The starting design is a nanobody of 120 residues directed at L1c, a protein from Saccharomycetales. Every structure here is a model, and every effect on binding is inferred by computation, not observed. Residues are numbered sequentially along each chain, without an antibody numbering scheme.

Target sequence: MAPNTSRKQKITKTFTVDVSSPVENGVFDPAAYAKYLIDHIKVEGAVGNLGNAVTVQENGSVVTVVSTTKFSGKYLKYLTKKYLKKNQLRDWIRFVSTKTNEYKLSFYQVTPEDEEEDEE

Starting nanobody: QVQLQESGGGLVQPGGSLRLSCAASGSSIRNDILGWYRQAPGKQREQVATILVNGIPLYADSVKGRFTISRDNAKNTVYLQMNSLKPEDTAVYYCNALSRIAPGRLRTSWGQGTQVTVSS

The nanobody sits mainly on loops of the target. Ile33 in CDR1 and Leu52 and Leu58 in CDR2 gather around the target's Val27, while Asn54 reaches the target's Gln88. In CDR3, Leu98, Arg100 and Leu106 lie against the target's Trp92, and the backbone pairs with the target's Gln109 and Thr111. This is our first working design, the one each candidate is built from and compared with until a better one replaces it.

What does Asn54Gln do in CDR2? It is predicted to diminish binding, so Asn54 stays. The longer amide keeps the packing and backbone hydrogen bond to the target's Gln88, and even adds a hydrogen bond to that residue. Elsewhere, the binder's Arg107 loses touch with the target's Glu113. These contacts do not clearly explain the loss.

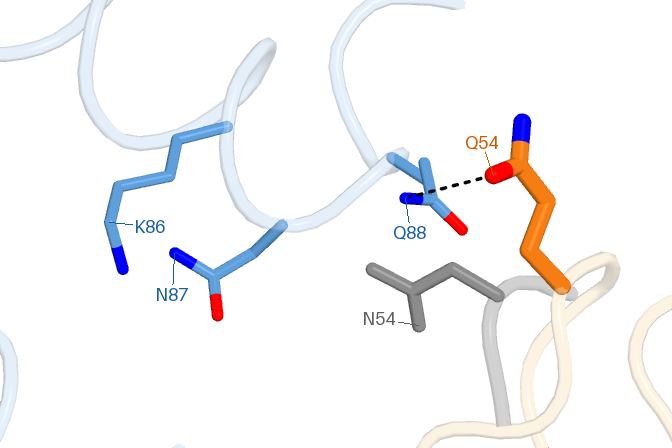
Asn54Gln beside the target's Lys86, Asn87 and Gln88, with the old side chain gray, the new one orange and target residues blue. Here and below, any dashes link polar atoms that lie close in one sampled model; the discussion ignores those that don't recur across predictions.

And Asn54Leu, at the same position? Predicted affinity falls sharply, and no reliable pose emerges. Leucine is about the size of asparagine but has no polar group to offer the target around Gln88. Taken with the glutamine result, this suggests a site that prefers a side chain both short and polar.

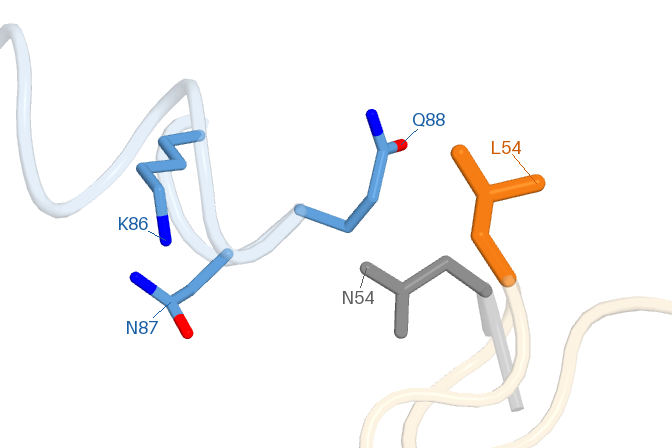
Asn54Leu with the target's Lys86, Asn87 and Gln88.

How does Leu52Val+Ser99Tyr fare? The modelled interface deteriorates, leaving the binder's placement uncertain. Leu52 rests on the target's Val27 and Leu89, which valine may be too short to reach. Ser99, in CDR3, only grazes the target's Trp92, and a tyrosine there may crowd it. Either substitution could be responsible.

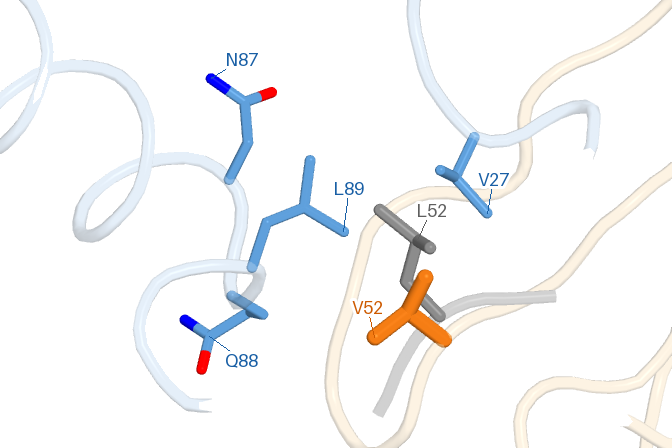
Leu52Val with the target's Val27, Asn87, Gln88 and Leu89.

What happens with Leu58Asn in CDR2? Predicted affinity is essentially unchanged, and the working design keeps leucine. Asparagine gives up packing on the target's Val27 and Phe28, but settles against the target's Gly26 and hydrogen-bonds to its backbone, apparently an even trade. The binder's Arg107 again leaves the target's Glu113, this time at no evident cost.

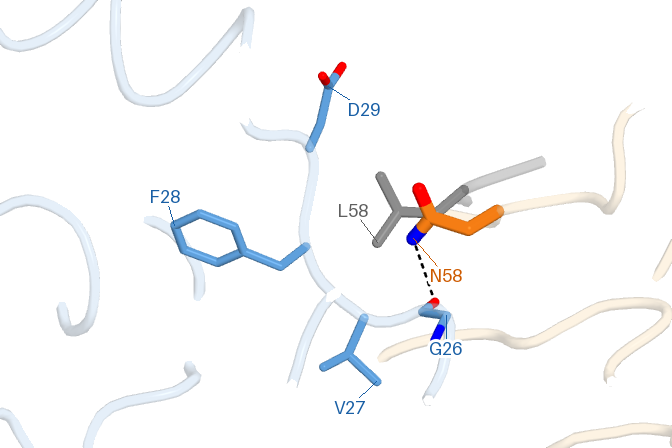
Leu58Asn with the target's Gly26, Val27, Phe28 and Asp29.

What about Arg107Pro in CDR3? This substitution is expected to reduce affinity, and it yields no dependable pose. Arginine lies against the target's Glu113, but we have just seen that contact vanish harmlessly. The likelier trouble is proline itself, which constrains the backbone right beside the binder's Leu106, where the two chains pair.

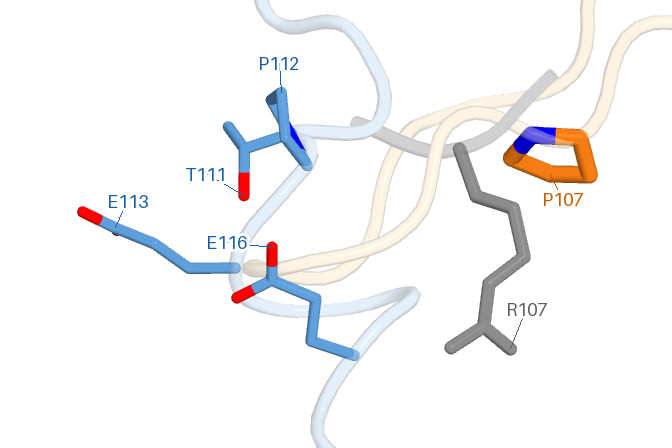
Arg107Pro with the target's Thr111, Pro112, Glu113 and Glu116.

Where does Leu98Gln+Ile101Ser+Ser109Thr take CDR3? The modelled interface deteriorates severely, and the binder cannot be placed with confidence. Leu98 packs against the target's Trp92 and Phe107, whereas Ile101 has no lasting contact and Ser109 merely brushes the target's Glu113. A polar amide against those aromatic rings is the natural suspect, though the candidate does not isolate it.

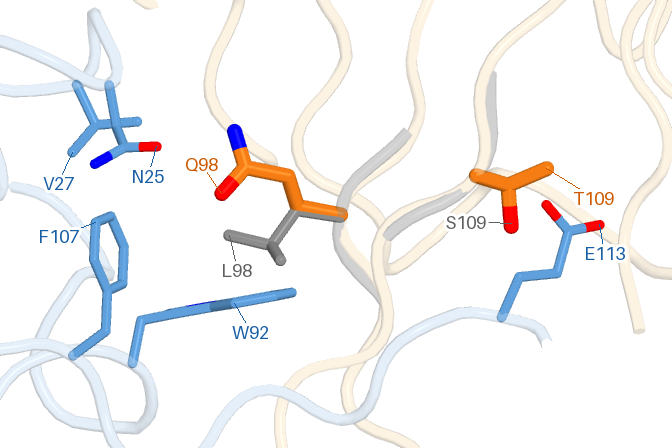
Leu98Gln and Ser109Thr, with the variant laid onto the earlier design's pose, near the target's Asn25, Val27, Trp92, Phe107 and Glu113.

What comes of Ile101Leu+Gly104Arg+Thr108Asp, also in CDR3? Predicted affinity holds about level, and none of the three is kept. Position 101 remains out of steady contact, and position 108 still only skims the target near Val110. Arg104 exchanges glycine's backbone pairing with the target's Gln109 for packing on the target's Tyr108, so that pairing seems replaceable.

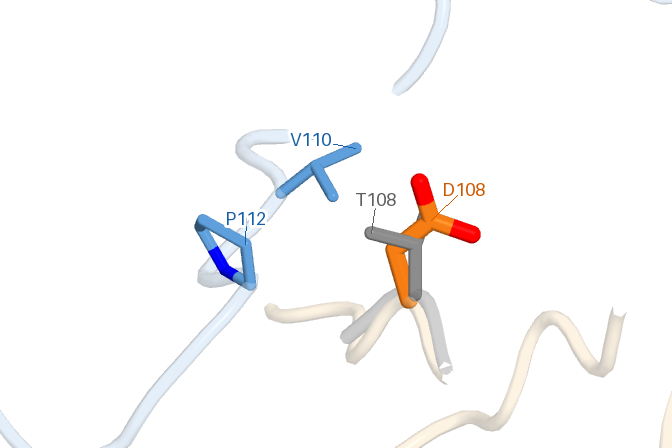
Thr108Asp with the target's Val110 and Pro112.

How much does Ile33Val matter in CDR1? It is predicted to diminish binding greatly, with no convincing pose left. Isoleucine touches both Val27 and Trp92 of the target, bridging two separate loops. Valine is only one carbon smaller, which suggests that this hydrophobic junction has to be filled closely.

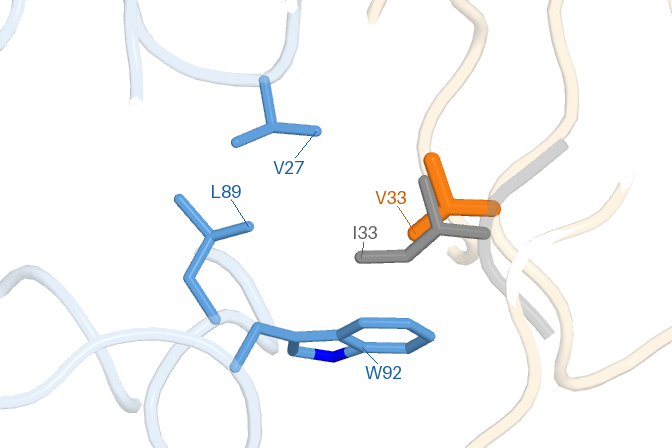
Ile33Val with the target's Val27, Leu89 and Trp92.

What do we get from Leu58Tyr+Arg100Phe? Predicted affinity falls, and the pose becomes uncertain. Tyrosine may be too bulky for leucine's place on the target's Val27 and Phe28. In CDR3, Arg100 lies on the target's Asp91 and Trp92, forming a salt bridge with the aspartate that phenylalanine cannot make. We cannot divide the blame between them.

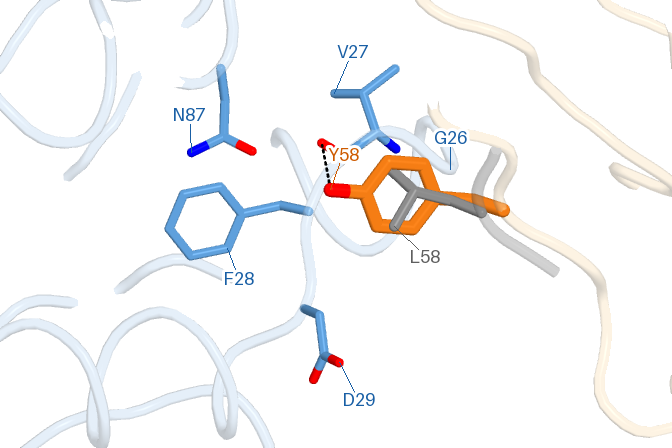
Leu58Tyr with the target's Gly26, Val27, Phe28, Asp29 and Asn87.

What is the effect of Arg30Lys+Gly104Tyr+Leu106Tyr? The combination is predicted to boost binding greatly, and it becomes the working design. The pose shifts. Position 104 leaves the target's Gln109, and its tyrosine lies along the target from Asp91 to Arg94, hydrogen-bonding to Arg90 and pairing backbones with Asp91.

The binder's Tyr106 keeps leucine's packing on the target's Trp92, Phe107 and Tyr108, and adds a hydrogen bond to the target's Asn25. Its backbone partners move from Gln109 and Thr111 to Tyr108 and Val110. The binder's Ile101 and Arg105 now reach the target's Val110, and Arg107 swaps the target's Glu113 for a salt bridge with Glu115. Position 30 in CDR1 has no steady contact before or after, so the tyrosines probably drive the gain, though this candidate alone cannot show it.

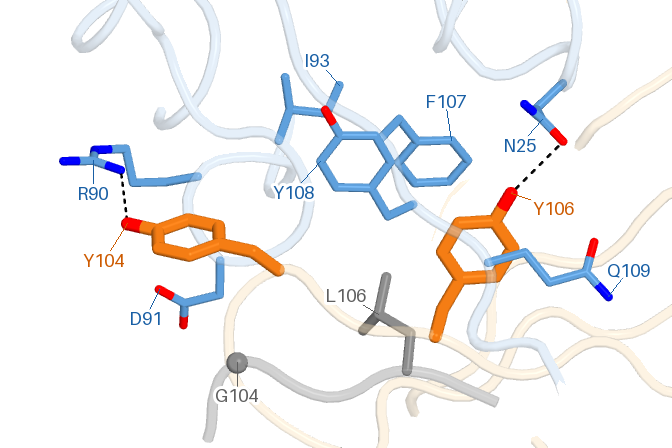
Leu106Tyr and Gly104Tyr with the target's Asn25, Arg90, Asp91, Ile93, Phe107, Tyr108 and Gln109.

What follows from Pro103Arg in CDR3? It is expected to enhance affinity and is carried forward. Proline hardly reaches the target's Asp91, while arginine packs against it and forms a salt bridge. The new positive charge also comes near the target's Arg90, but the attraction appears to outweigh that repulsion.

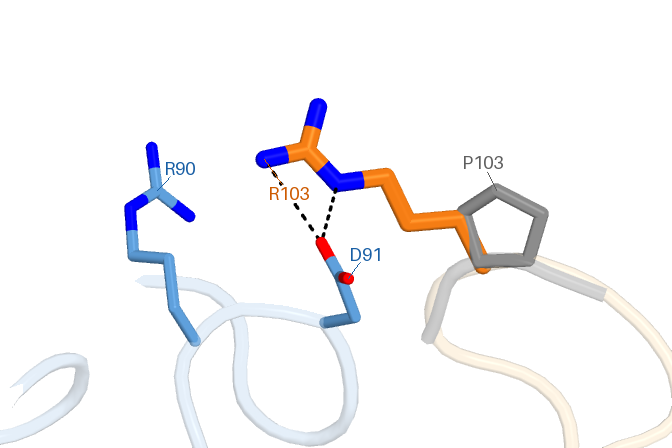
Pro103Arg with the target's Arg90 and Asp91.

How does the loop respond to Arg100Leu+Ile101Phe? The modelled interface improves, and both substitutions join the working design. By now Arg100 has no salt bridge with the target's Asp91, so leucine can take over its packing on Asp91 and Trp92 without sacrificing one. Phe101 keeps isoleucine's contact with the target's Val110 and extends to Glu115. That added reach may help, but the two effects are not separated.

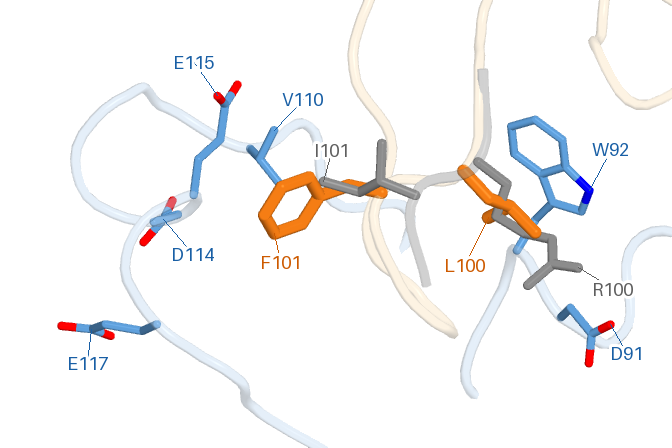
Arg100Leu and Ile101Phe with the target's Asp91, Trp92, Val110, Asp114, Glu115 and Glu117.

What does Tyr106Asp do? Predicted affinity falls steeply, no trustworthy pose remains, and tyrosine stays. Its ring lies among the target's Trp92, Phe107 and Tyr108 while it hydrogen-bonds to Asn25. Aspartate is much shorter, and would presumably leave that space unfilled while putting a charge against aromatic surfaces.

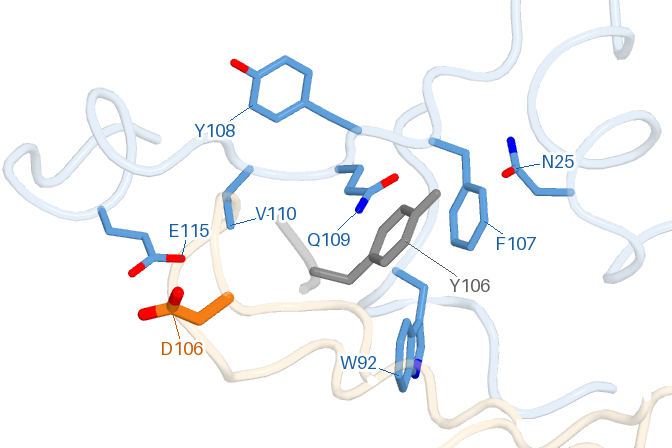
Tyr106Asp, with the variant laid onto the earlier design's pose, near the target's Asn25, Trp92, Phe107, Tyr108, Gln109, Val110 and Glu115.

And Leu58Trp+Phe101His? The pair is expected to reduce affinity substantially, and the model finds no settled pose. Tryptophan may overfill the site on the target's Val27 and Phe28, while the more polar histidine may suit the target's Val110 less than phenylalanine does. Both candidates with an aromatic residue at 58 fare poorly, but each carries another substitution.

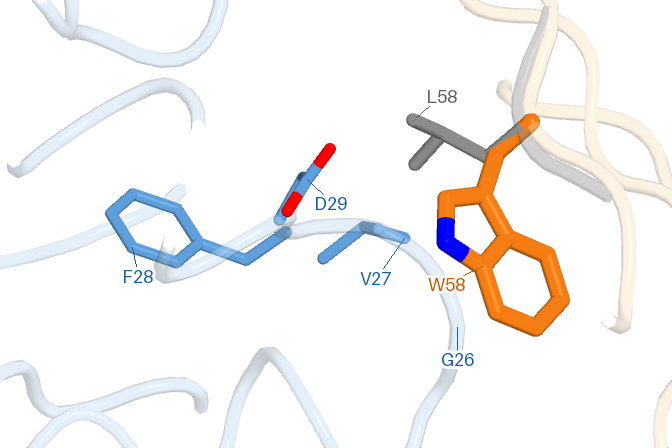
Leu58Trp, with the variant laid onto the earlier design's pose, near the target's Gly26, Val27, Phe28 and Asp29.

What if Tyr106Leu restores the original residue? The reversal is predicted to diminish binding markedly and is set aside. Leucine still touches the target's Trp92 and Phe107, but the hydrogen bond to Asn25, the packing on Tyr108 and Gln109, and the backbone pairing all disappear. The binder's Phe101 also loses the target's Val110 and Glu115. Tyrosine matters in its own right here, probably by holding the surrounding loop in place.

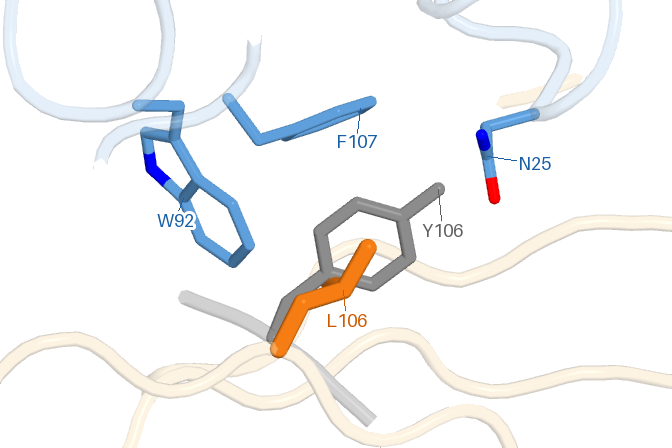
Tyr106Leu, with the old binder laid onto the new pose, near the target's Asn25, Trp92 and Phe107.

How does the double reversal Arg103Pro+Tyr106Leu compare? The modelled interface deteriorates badly, so the working design stands. Proline loses the salt bridge to the target's Asp91. Leucine packs on the target's Trp92, Phe107 and Val110, without tyrosine's hydrogen bonds. As the pose shifts, the binder's Tyr104 gains the target's Tyr108 but loses its backbone pairing with Asp91, while Ile56 leaves the target's Asn87 and Phe101 leaves Val110.

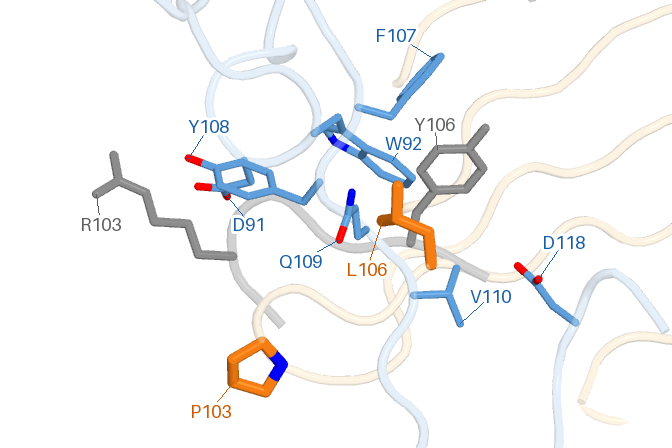
Tyr106Leu and Arg103Pro with the target's Asp91, Trp92, Phe107, Tyr108, Gln109, Val110 and Asp118.

The best design overall is therefore Arg30Lys+Arg100Leu+Ile101Phe+Pro103Arg+Gly104Tyr+Leu106Tyr. Its interface is modelled with confidence, and its predicted affinity is far above that of the starting nanobody.

Final nanobody: QVQLQESGGGLVQPGGSLRLSCAASGSSIKNDILGWYRQAPGKQREQVATILVNGIPLYADSVKGRFTISRDNAKNTVYLQMNSLKPEDTAVYYCNALSLFARYRYRTSWGQGTQVTVSS

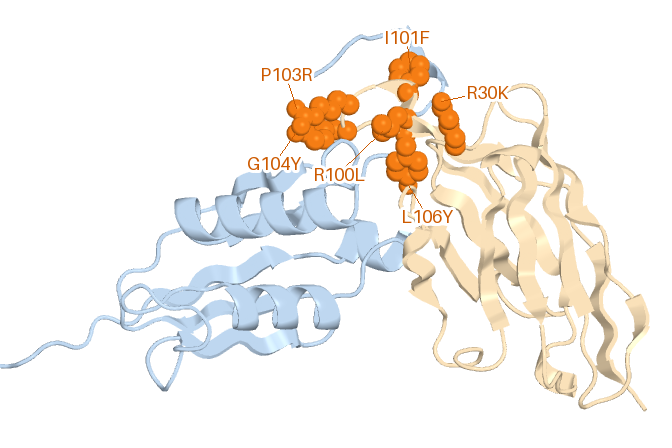
The whole final complex, with the target pale blue, the binder pale orange and side chains that differ from the start as orange spheres.

So what does this target want from a binder? The predictions favor close hydrophobic packing on its Val27, Leu89, Trp92 and Phe107. Isoleucine at binder position 33 has the clearest support, with leucines at 52 and 98 supported less directly. They also favor a short polar asparagine at 54, near the target's Lys86 and Gln88, while 58 accepts leucine or asparagine.

In CDR3, the predictions favor tyrosine at 106, combining aromatic packing with a hydrogen bond to the target's Asn25, and arginine at 103, facing the target's Asp91. Tyr104, Leu100 and Phe101 belong to favorable combinations, although none is tested alone. The models argue against shrinking 33, putting glutamine or leucine at 54, replacing tyrosine at 106 with leucine or aspartate, and placing proline at 107. More tentatively, they discourage large aromatic side chains at 58 and a polar one at 98.